# Minibinder mutations against ribonuclease VapC

Target, bacterial ribonuclease VapC: MDLILDQIPAGASILIDTNPIIYFLKNSNSASRYQPLFEAVQQGRNELVVTPITLAEVLGGPARTGNEVLLERYEQALTGGAGWRFVALDAGIAVHAARLRARYRLKLPDAIQLATALAAGCFAVVTHDRDFSAVTEIPIIA

Starting minibinder: MSKEEKKRQIAKIKFLLLMLLGVYLKRIENAPPSEREKKTKEALEALKELREDARKEVPKDPKSLKKFNKMFDKGEKKIKKLYEKLKKQ

Backbone model:
């Protein structure tokens, strides 16, 4: 067993990266890995932190197809849904991201994700990606 | 569609419903009393539109359709119940 939720304490805030959300929304085979986390958030057990990076990437699909109704629904859910916290990019996060980028050789969007997770007091970053493999400041749950 | 794929599709529909329902309920609760009826009507219409779009994606077997109808009926009841509660205060 290594369900993602078993690695996350009750009450913890988690920064959620793009791909876990996309897999769930697109009914990918990988969706089942993340479904318990989304259900726990809906039940009030945990909080998910979303950045402008993740929001823009999730909205990419509906934007490309001109599906304005779906775009608005995803925006409303990720920025206003119960248990979801949208955290904007400010100068402090940007400065920290620059330092993290240099330290871990991260792509800029990934450095912003990491800096935001740290600023928001997140327990972990949940991602499907290996780009964070060298990071030691915060648990990376894949 | 496999059994696993059907379960995931229902979970996706439920996720979007519950997240958006939370947004709609919050808008009603946060509205001034003079705006609550308007916000309730908007929420019910948004829910109806969501239901119509989601019906196009729900697996067509009787069990999935029953779950689908139950979740949306419950959502509608929740909106109406909140409005009636706030109206009596």
């Amino acid at each position: 067993m290594d369900l993602i939720l078993d690695q996350i304490p009750a009450g913890a805030s988690i920064l959620i990266d793009t791909n876990p959300i996309i897999y769930f929304l697109k009914n990918s085979n990988s969706a089942s890995r993340y479904q318990p986390l989304f259900e726990a958030v809906q039940q009030g057990r945990n909080e998910l932190v979303v950045t402008p990076i993740t929001l823009a990437e999730v909205l990419g699909g509906p934007a490309r197809t001109g599906n304005e109704v779906l775009l608005e629904r995803y925006e409303q859910a990720l920025t206003g849904g119960a248990g979801w916290r949208f955290v904007a990019l400010d100068a402090g996060i940007a400065v920290h991201a620059a330092r993290l980028r240099a330290r871990y050789r991260l792509k800029l969007p990934d450095a912003i994700q990491l800096a935001t997770a740290l600023a928001a007091g997140c327990f972990a970053v949940v991602t499907h990606d290996r780009d964070f493999s060298a990071v030691t400041e915060i648990p990376i749950i894949a | 569609m496999s059994k696993e794929e059907k379960k995931r599709q229902i979970a996706k529909i439920k996720f979007l419903l519950l997240m958006l329902l939370g947004v709609y309920l919050k808008r009603i609760e946060n509205a001034p009393p003079s705006e609550r009826e308007k916000k309730t009507k908007e929420a019910l219409e948004a829910l109806k539109e969501l239901r119509e779009d989601a019906r196009k994606e729900v697996p067509k077997d009787p069990k999935s359709l029953k779950k689908f109808n139950k979740m949306f009926d419950k959502g509608e009841k929740k909106i109406k119940k909140l409005y009636e509660k706030l109206k009596k205060q």

All structures and binding effects described here were predicted by a model, and none was measured in an experiment.

1. With V23T/D53Q, predicted binding went down sharply from that of the starting design. Binder V23, in helix 1, had rested against target G80, while D53, in helix 2, had formed a salt bridge with target R73. The mutant could not be placed reliably on the target. Threonine put a hydroxyl at a nonpolar contact and glutamine removed the charge that paired with the arginine, so either could have contributed. The starting sequence remained the working design.

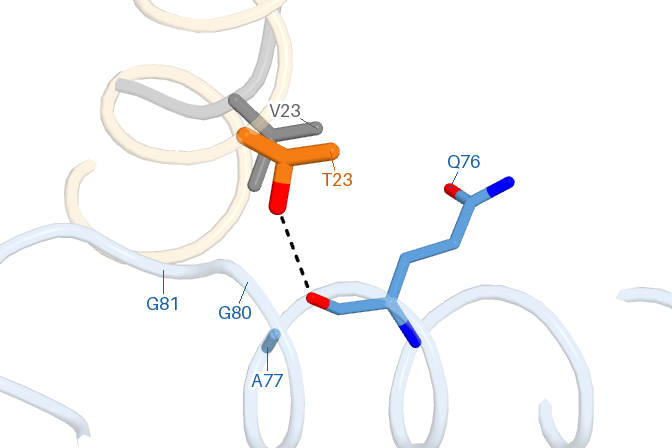
V23T near target Q76, A77, G80 and G81, with the old side chain in gray, the new one in orange and target residues in blue. Here and below, any dashes link polar atoms that lie close in one sampled model; only those that persist from model to model count as bonds in the text.

2. According to the structural model, R8E/K12M/M19L decreased binding to the target. All three mutations lay in helix 1, and the binder docked differently. R8 had hydrogen-bonded to target N27, N29 and the S28 backbone, whereas E8 paired with target K26. Position 12 moved from target L25 to I22, V58 and Y74, and L19 kept target A77 and W84 but exchanged G81 for L78. The new contacts apparently did not make up for the old, and the mutant was dropped.

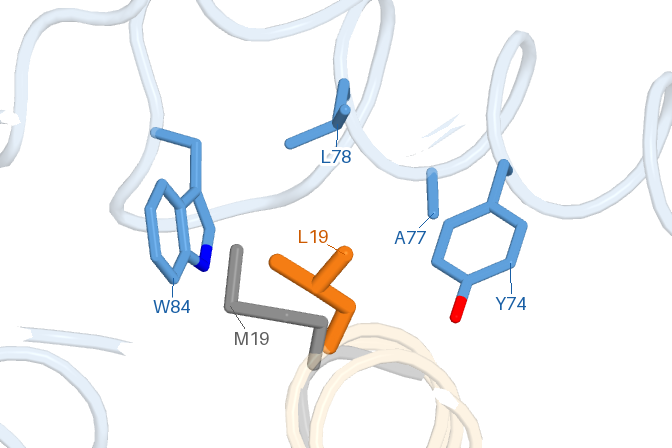
M19L among target Y74, A77, L78 and W84, with the old binder laid onto the new pose.

3. M19H/L20V/E49Q probably left the binder holding the target less tightly, as modelled. H19 kept the methionine's contacts with target A77, G81 and W84 and added a hydrogen bond to the A77 backbone. V20 still met target R73, which position 49 in helix 2 only grazed before and after. Binder F15 traded target F38 for A77. These contacts did not clearly explain the decline, but an extra hydrogen bond was evidently no guarantee of improvement. The working design was unchanged.

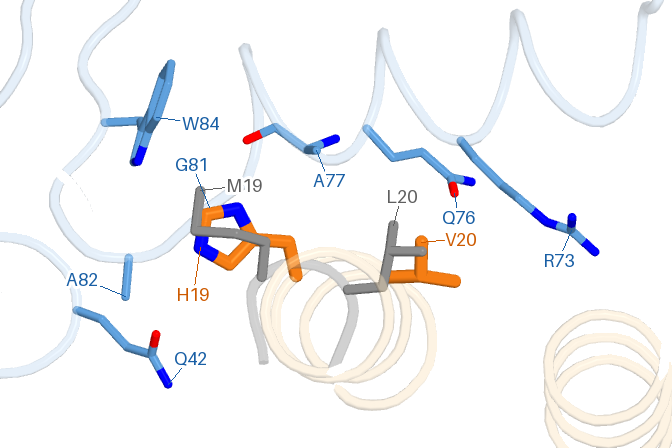
M19H/L20V with target residues including R73, A77, G81 and W84.

4. Predicted binding went up with Q9A/M19R/R27K, all in helix 1. R19 lay against target A77 and W84, as methionine had, and also hydrogen-bonded to the backbone of target A77 and A82. Arginine may have suited this spot because its aliphatic stem can pack while its tip donates to backbone carbonyls. A9 gave up a hydrogen bond to target N27, and binder position 27 remained at the fringe of target Q76. No mutation could be credited separately, and all three entered the working design.

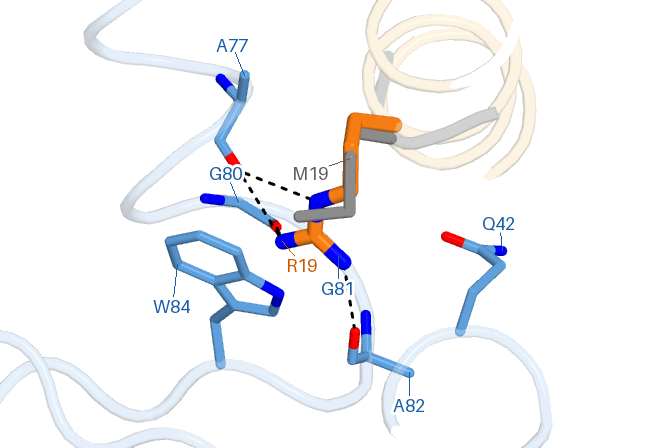
M19R with target Q42, A77, G80, G81, A82 and W84.

5. In the structural model, K67I left binding essentially unaffected. Position 67 sat in binder helix 3, where neither lysine nor isoleucine made a lasting contact with the target. Binder R8 stopped packing against target S28, at no evident cost. A hydrophobic side chain presumably had little to offer away from the interface, and it was not kept.

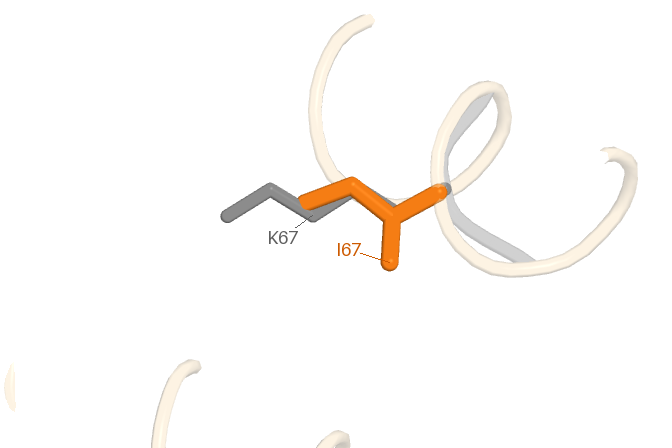
K67I, with no target residue close enough to be drawn.

6. V23I/K27D probably loosened the binder's hold on the target, going by the prediction. I23 touched the same target residues as valine, Q76 and G80, so its extra carbon found no new partner. One turn along helix 1, D27 lost the lysine's marginal contact with target Q76. Crowding at position 23 or the charge reversal at 27 could have mattered, but the contacts did not settle it. Neither mutation was carried forward.

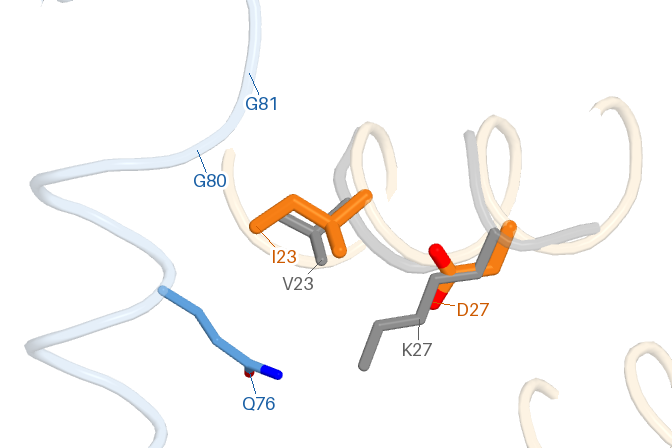
V23I/K27D beside target Q76, G80 and G81.

7. With R8F/L50M, computed binding went down. Binder R8 had hydrogen-bonded to target N29 and to the backbone of N27 and S28. The phenylalanine ring could donate no such bonds and lay against target A31, S32 and Q35 instead. In helix 2, M50 scarcely reached target R73, against which leucine had packed. Either loss might have accounted for the result, and the working design stood.

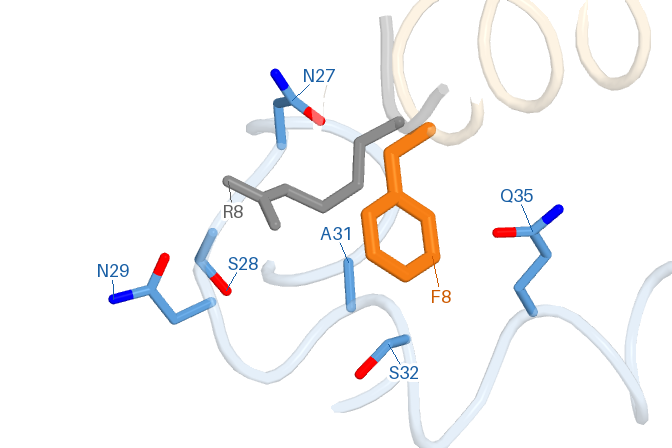
R8F with target N27, S28, N29, A31, S32 and Q35.

8. According to the model, R19Q/E49D increased binding to the target. Q19 kept the hydrogen bond to the target A77 backbone and packed against A77 and G81, giving up the arginine's contacts with target A82 and W84. D49, like glutamate, only brushed target R73. A shorter, neutral donor may have fitted more easily where the target helix gives way to a loop, although the contacts showed no obvious gain and the mutations were not tested apart. Both joined the working design.

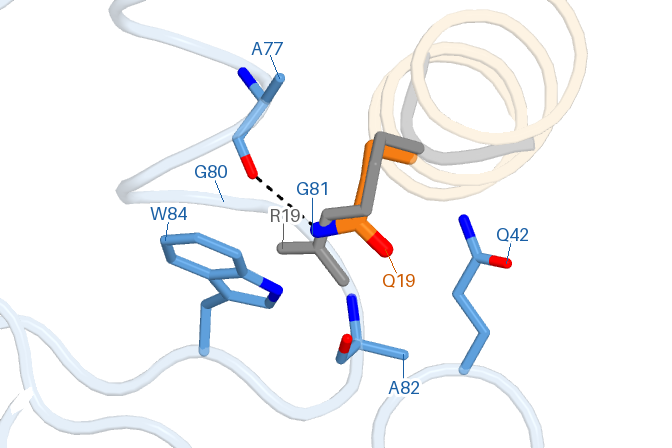
R19Q with target Q42, A77, G80, G81, A82 and W84.

9. K12L/D53N was predicted to leave the binder attached far less tightly. K12 had packed against target L25 and hydrogen-bonded to its backbone. The binder now sat differently, with L12 against target I22, V58 and Y74, and N53 by target N67 and V69 in place of the salt bridge to R73. Methionine at position 12 had found the same patch in mutant 2, suggesting that a sizeable hydrophobic side chain there encouraged another docking arrangement. The mutant was discarded.

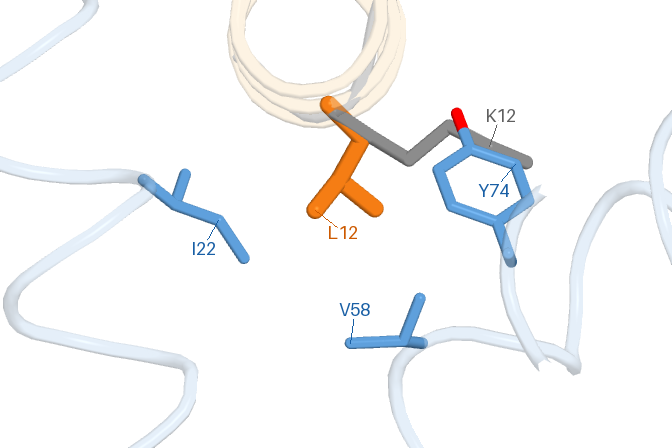
K12L among target I22, V58 and Y74, with the old binder laid onto the new pose.

10. Modelled binding went up with K12P. Proline lost the lysine's hydrogen bond to the target L25 backbone but packed against both F24 and L25. Binder R8 shifted to target S32, releasing its backbone bonds to N27 and S28. Proline usually strains a helix, yet here its compact nonpolar ring seemed to fit the two hydrophobic residues without the change of pose seen in the methionine and leucine mutants. The gain belonged to this single mutation, which was added to the working design.

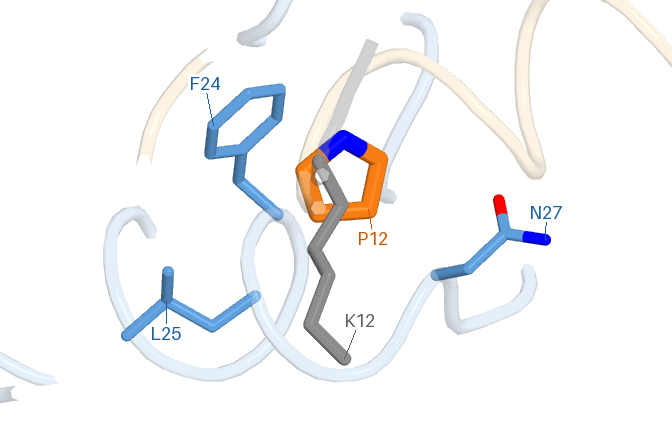
K12P next to target F24, L25 and N27.

11. The structural model indicated that L18N left binding about the same. Binder L18, in helix 1, had leaned on target Q42, which asparagine hardly reached. Meanwhile binder F15 gained packing and a backbone hydrogen bond with Q42, possibly offsetting the loss. The working design kept leucine.

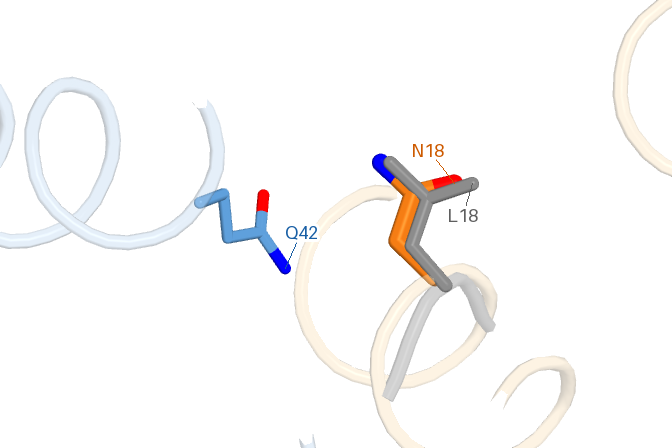
L18N beside target Q42.

12. K3E/G22S probably left the binder holding on about as tightly, as computed. Both positions lay in helix 1, and position 3 had no stable target contact with either charge. S22 formed a hydrogen bond to the backbone of target A82, where glycine had offered nothing. Such a bond may do little more than replace one to water, which would explain the lack of benefit. Neither mutation was retained.

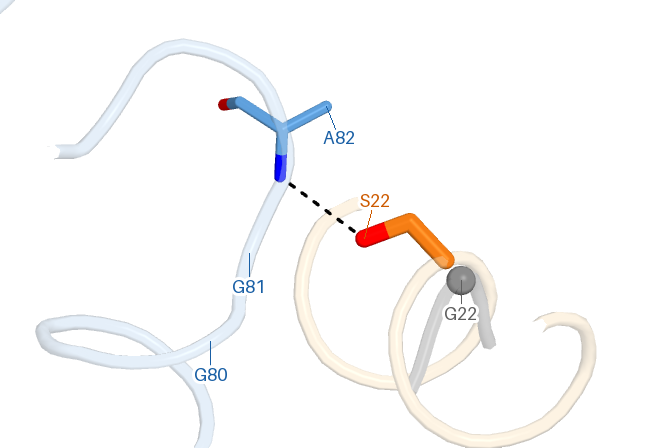
G22S near target G80, G81 and A82.

13. With L18N/L65E/K74E, predicted binding more or less stayed put. This time N18 hydrogen-bonded to target Q42, and binder F15 again picked up contacts with that residue. Binder positions 65 and 74, in helix 3, stayed clear of the target. The result agreed with mutants 5 and 11 in suggesting that these helix 3 sites were permissive and that position 18 could take a polar side chain. The working design did not change.

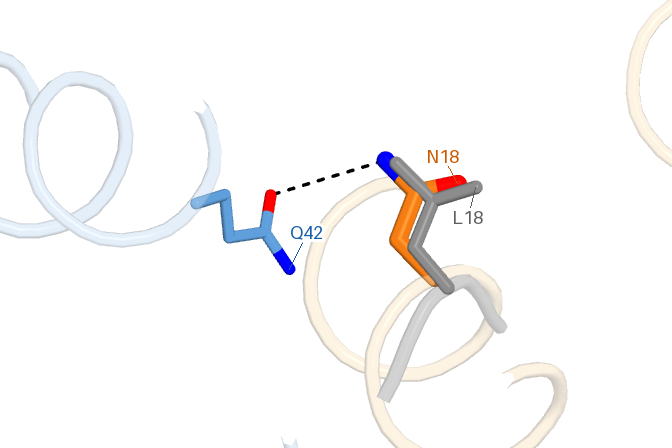
L18N of the triple mutant, shown with target Q42.

14. According to the structural model, R8Q/A9P/D49E decreased binding. Q8 lost the arginine's packing against target S32 and only skimmed Q35. Binder positions 9 and 49 remained marginal to target N27 and R73, respectively. Unlike P12, P9 gained no packing to repay any strain it put on helix 1. That cost, the loss of R8 and the return to glutamate at 49 were all possible causes. The mutant was set aside.

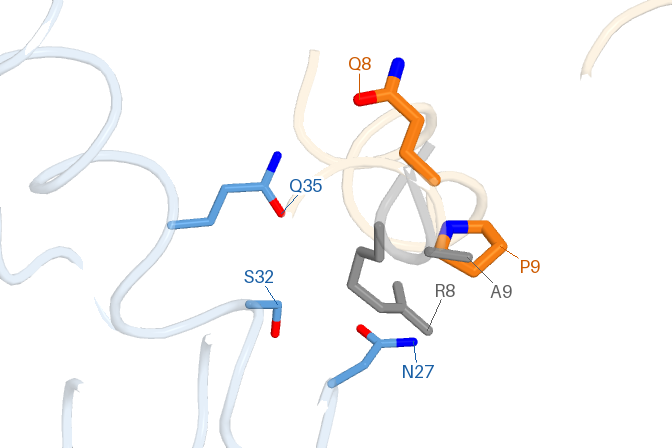
R8Q/A9P with target N27, S32 and Q35.

15. R8G/L20R/K27R was expected to leave the binder bound much less tightly. The model found no dependable arrangement for the complex. Binder L20 had nestled against target R73, Q76 and A77, so arginine there would have brought a positive charge close to R73. Glycine removed the side chain that met target S32 and may also have loosened helix 1, while K27R restored the starting residue. None of the three was kept.

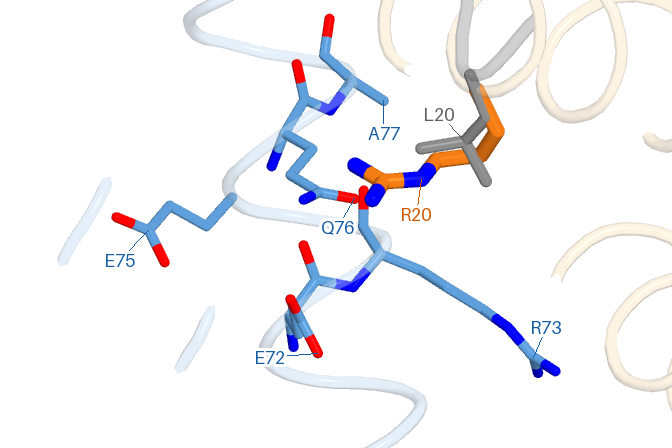
L20R near target E72, R73, E75, Q76 and A77, with the mutant laid onto the earlier design's pose.

16. Predicted binding fell steeply with L18P/L20F/D53N. The mutant's position on the target was uncertain, so only the former contacts offered clues. Proline replaced the leucine facing target Q42 and could have distorted helix 1. Phenylalanine may have been too bulky for the space by target R73, Q76 and A77, and asparagine could not sustain the salt bridge to R73. The working design stayed as it was.

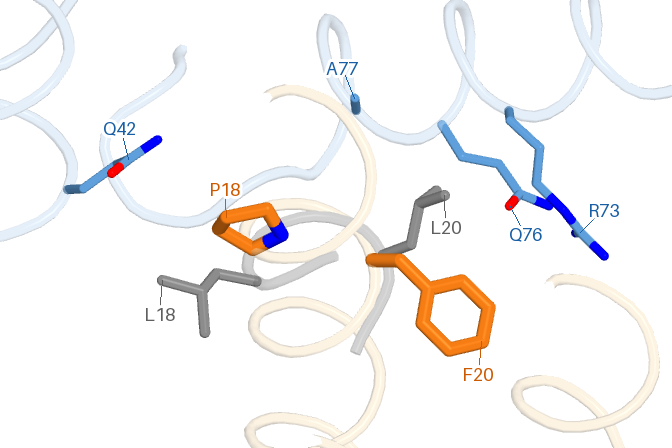
L18P/L20F with target Q42, R73, Q76 and A77.

17. In the model, K26H/L50K greatly decreased binding to the target. No well-defined complex emerged. Binder K26, in helix 1, had made only glancing contact with target G80, whereas L50 had packed against target R73. Swapping that leucine for a positive charge beside the arginine seemed the likelier cause, although it was not tested alone. Both mutations were dropped.

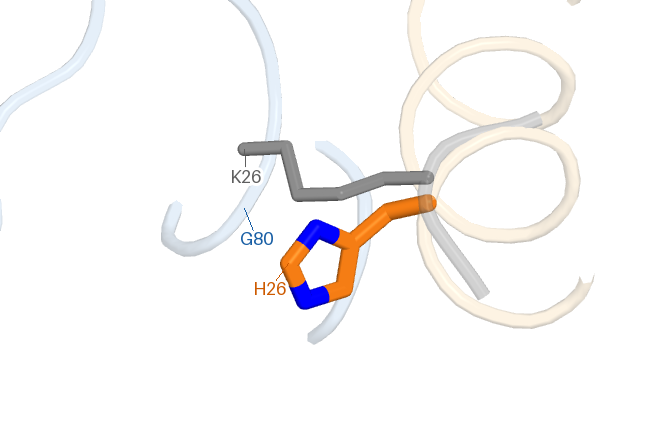
K26H near target G80, with the mutant laid onto the earlier design's pose.

18. Y24E probably left the binder gripping the target far less tightly, by the model's estimate. The tyrosine, in helix 1, had only grazed target Q76, and glutamate similarly grazed R73. The larger changes were indirect: binder L20 lost target Q76 and A77, and binder A11 lost target F24, while binder F15 and D49 made new contacts. Y24 may therefore have supported the binder's fold or the seating of helix 1, despite its slight direct role. The working design kept tyrosine.

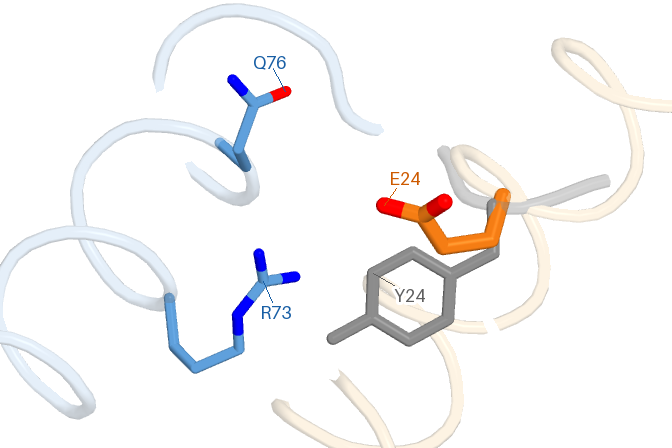
Y24E with target R73 and Q76.

19. With F15L, computed binding went down drastically. Binder F15, in helix 1, had sat among target F24, L25, L78 and W84, a hydrophobic cluster drawn from helices and a strand. With leucine, the model could not settle on a placement. Hydrophobicity alone was apparently insufficient, and the size and flat face of the aromatic ring seemed necessary to span the site. The mutation was not adopted.

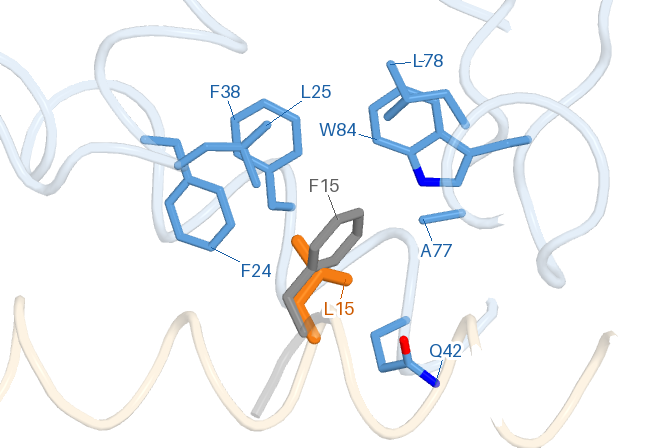
F15L among target residues including F24, L25, L78 and W84, with the mutant laid onto the earlier design's pose.

The best design overall was mutant 10, which carried Q9A/K12P/M19Q/R27K/E49D relative to the start. It was predicted to bind far better than the starting design, and its interface was modelled with confidence.

Final minibinder: MSKEEKKRAIAPIKFLLLQLLGVYLKKIENAPPSEREKKTKEALEALKDLREDARKEVPKDPKSLKKFNKMFDKGEKKIKKLYEKLKKQ

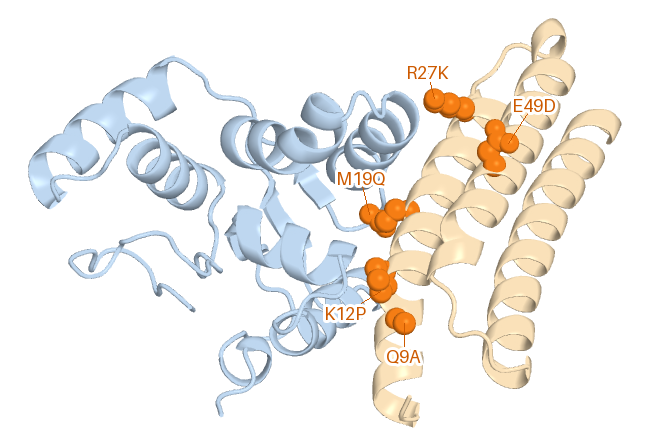
The whole final complex, with the target in pale blue, the binder in pale orange and side chains that differ from the start as orange spheres.

Against VapC, the predictions favored an interface carried by binder helix 1, with support from helix 2. The target's hydrophobic cluster of F24, L25, L78 and W84 was best served by aromatic F15 and compact P12, flanked by binder A11 on target F24 and Q35 and binder L16 on target Y74. At position 19, the best designs had glutamine, a neutral donor to the target A77 backbone, although that bond alone did not ensure a gain. Around target R73, the predictions favored leucines at binder positions 20 and 50 and a negative charge at 53. They also favored keeping binder V23 against target Q76 and G80, and binder R8 by target S32. The evidence for positions 8, 19, 20, 23, 50 and 53 came only from combined mutations.

The clearest things to avoid were shrinking F15 to leucine and replacing Y24 with glutamate, each of which sharply lowered predicted binding by itself. Mutants that neutralized binder D53, set a positive charge at 20 or 50, or put leucine or methionine at 12 also fared poorly. Asparagine at 18, serine at 22 and the mutations tried at 3, 65, 67 and 74 were tolerated but brought no predicted benefit.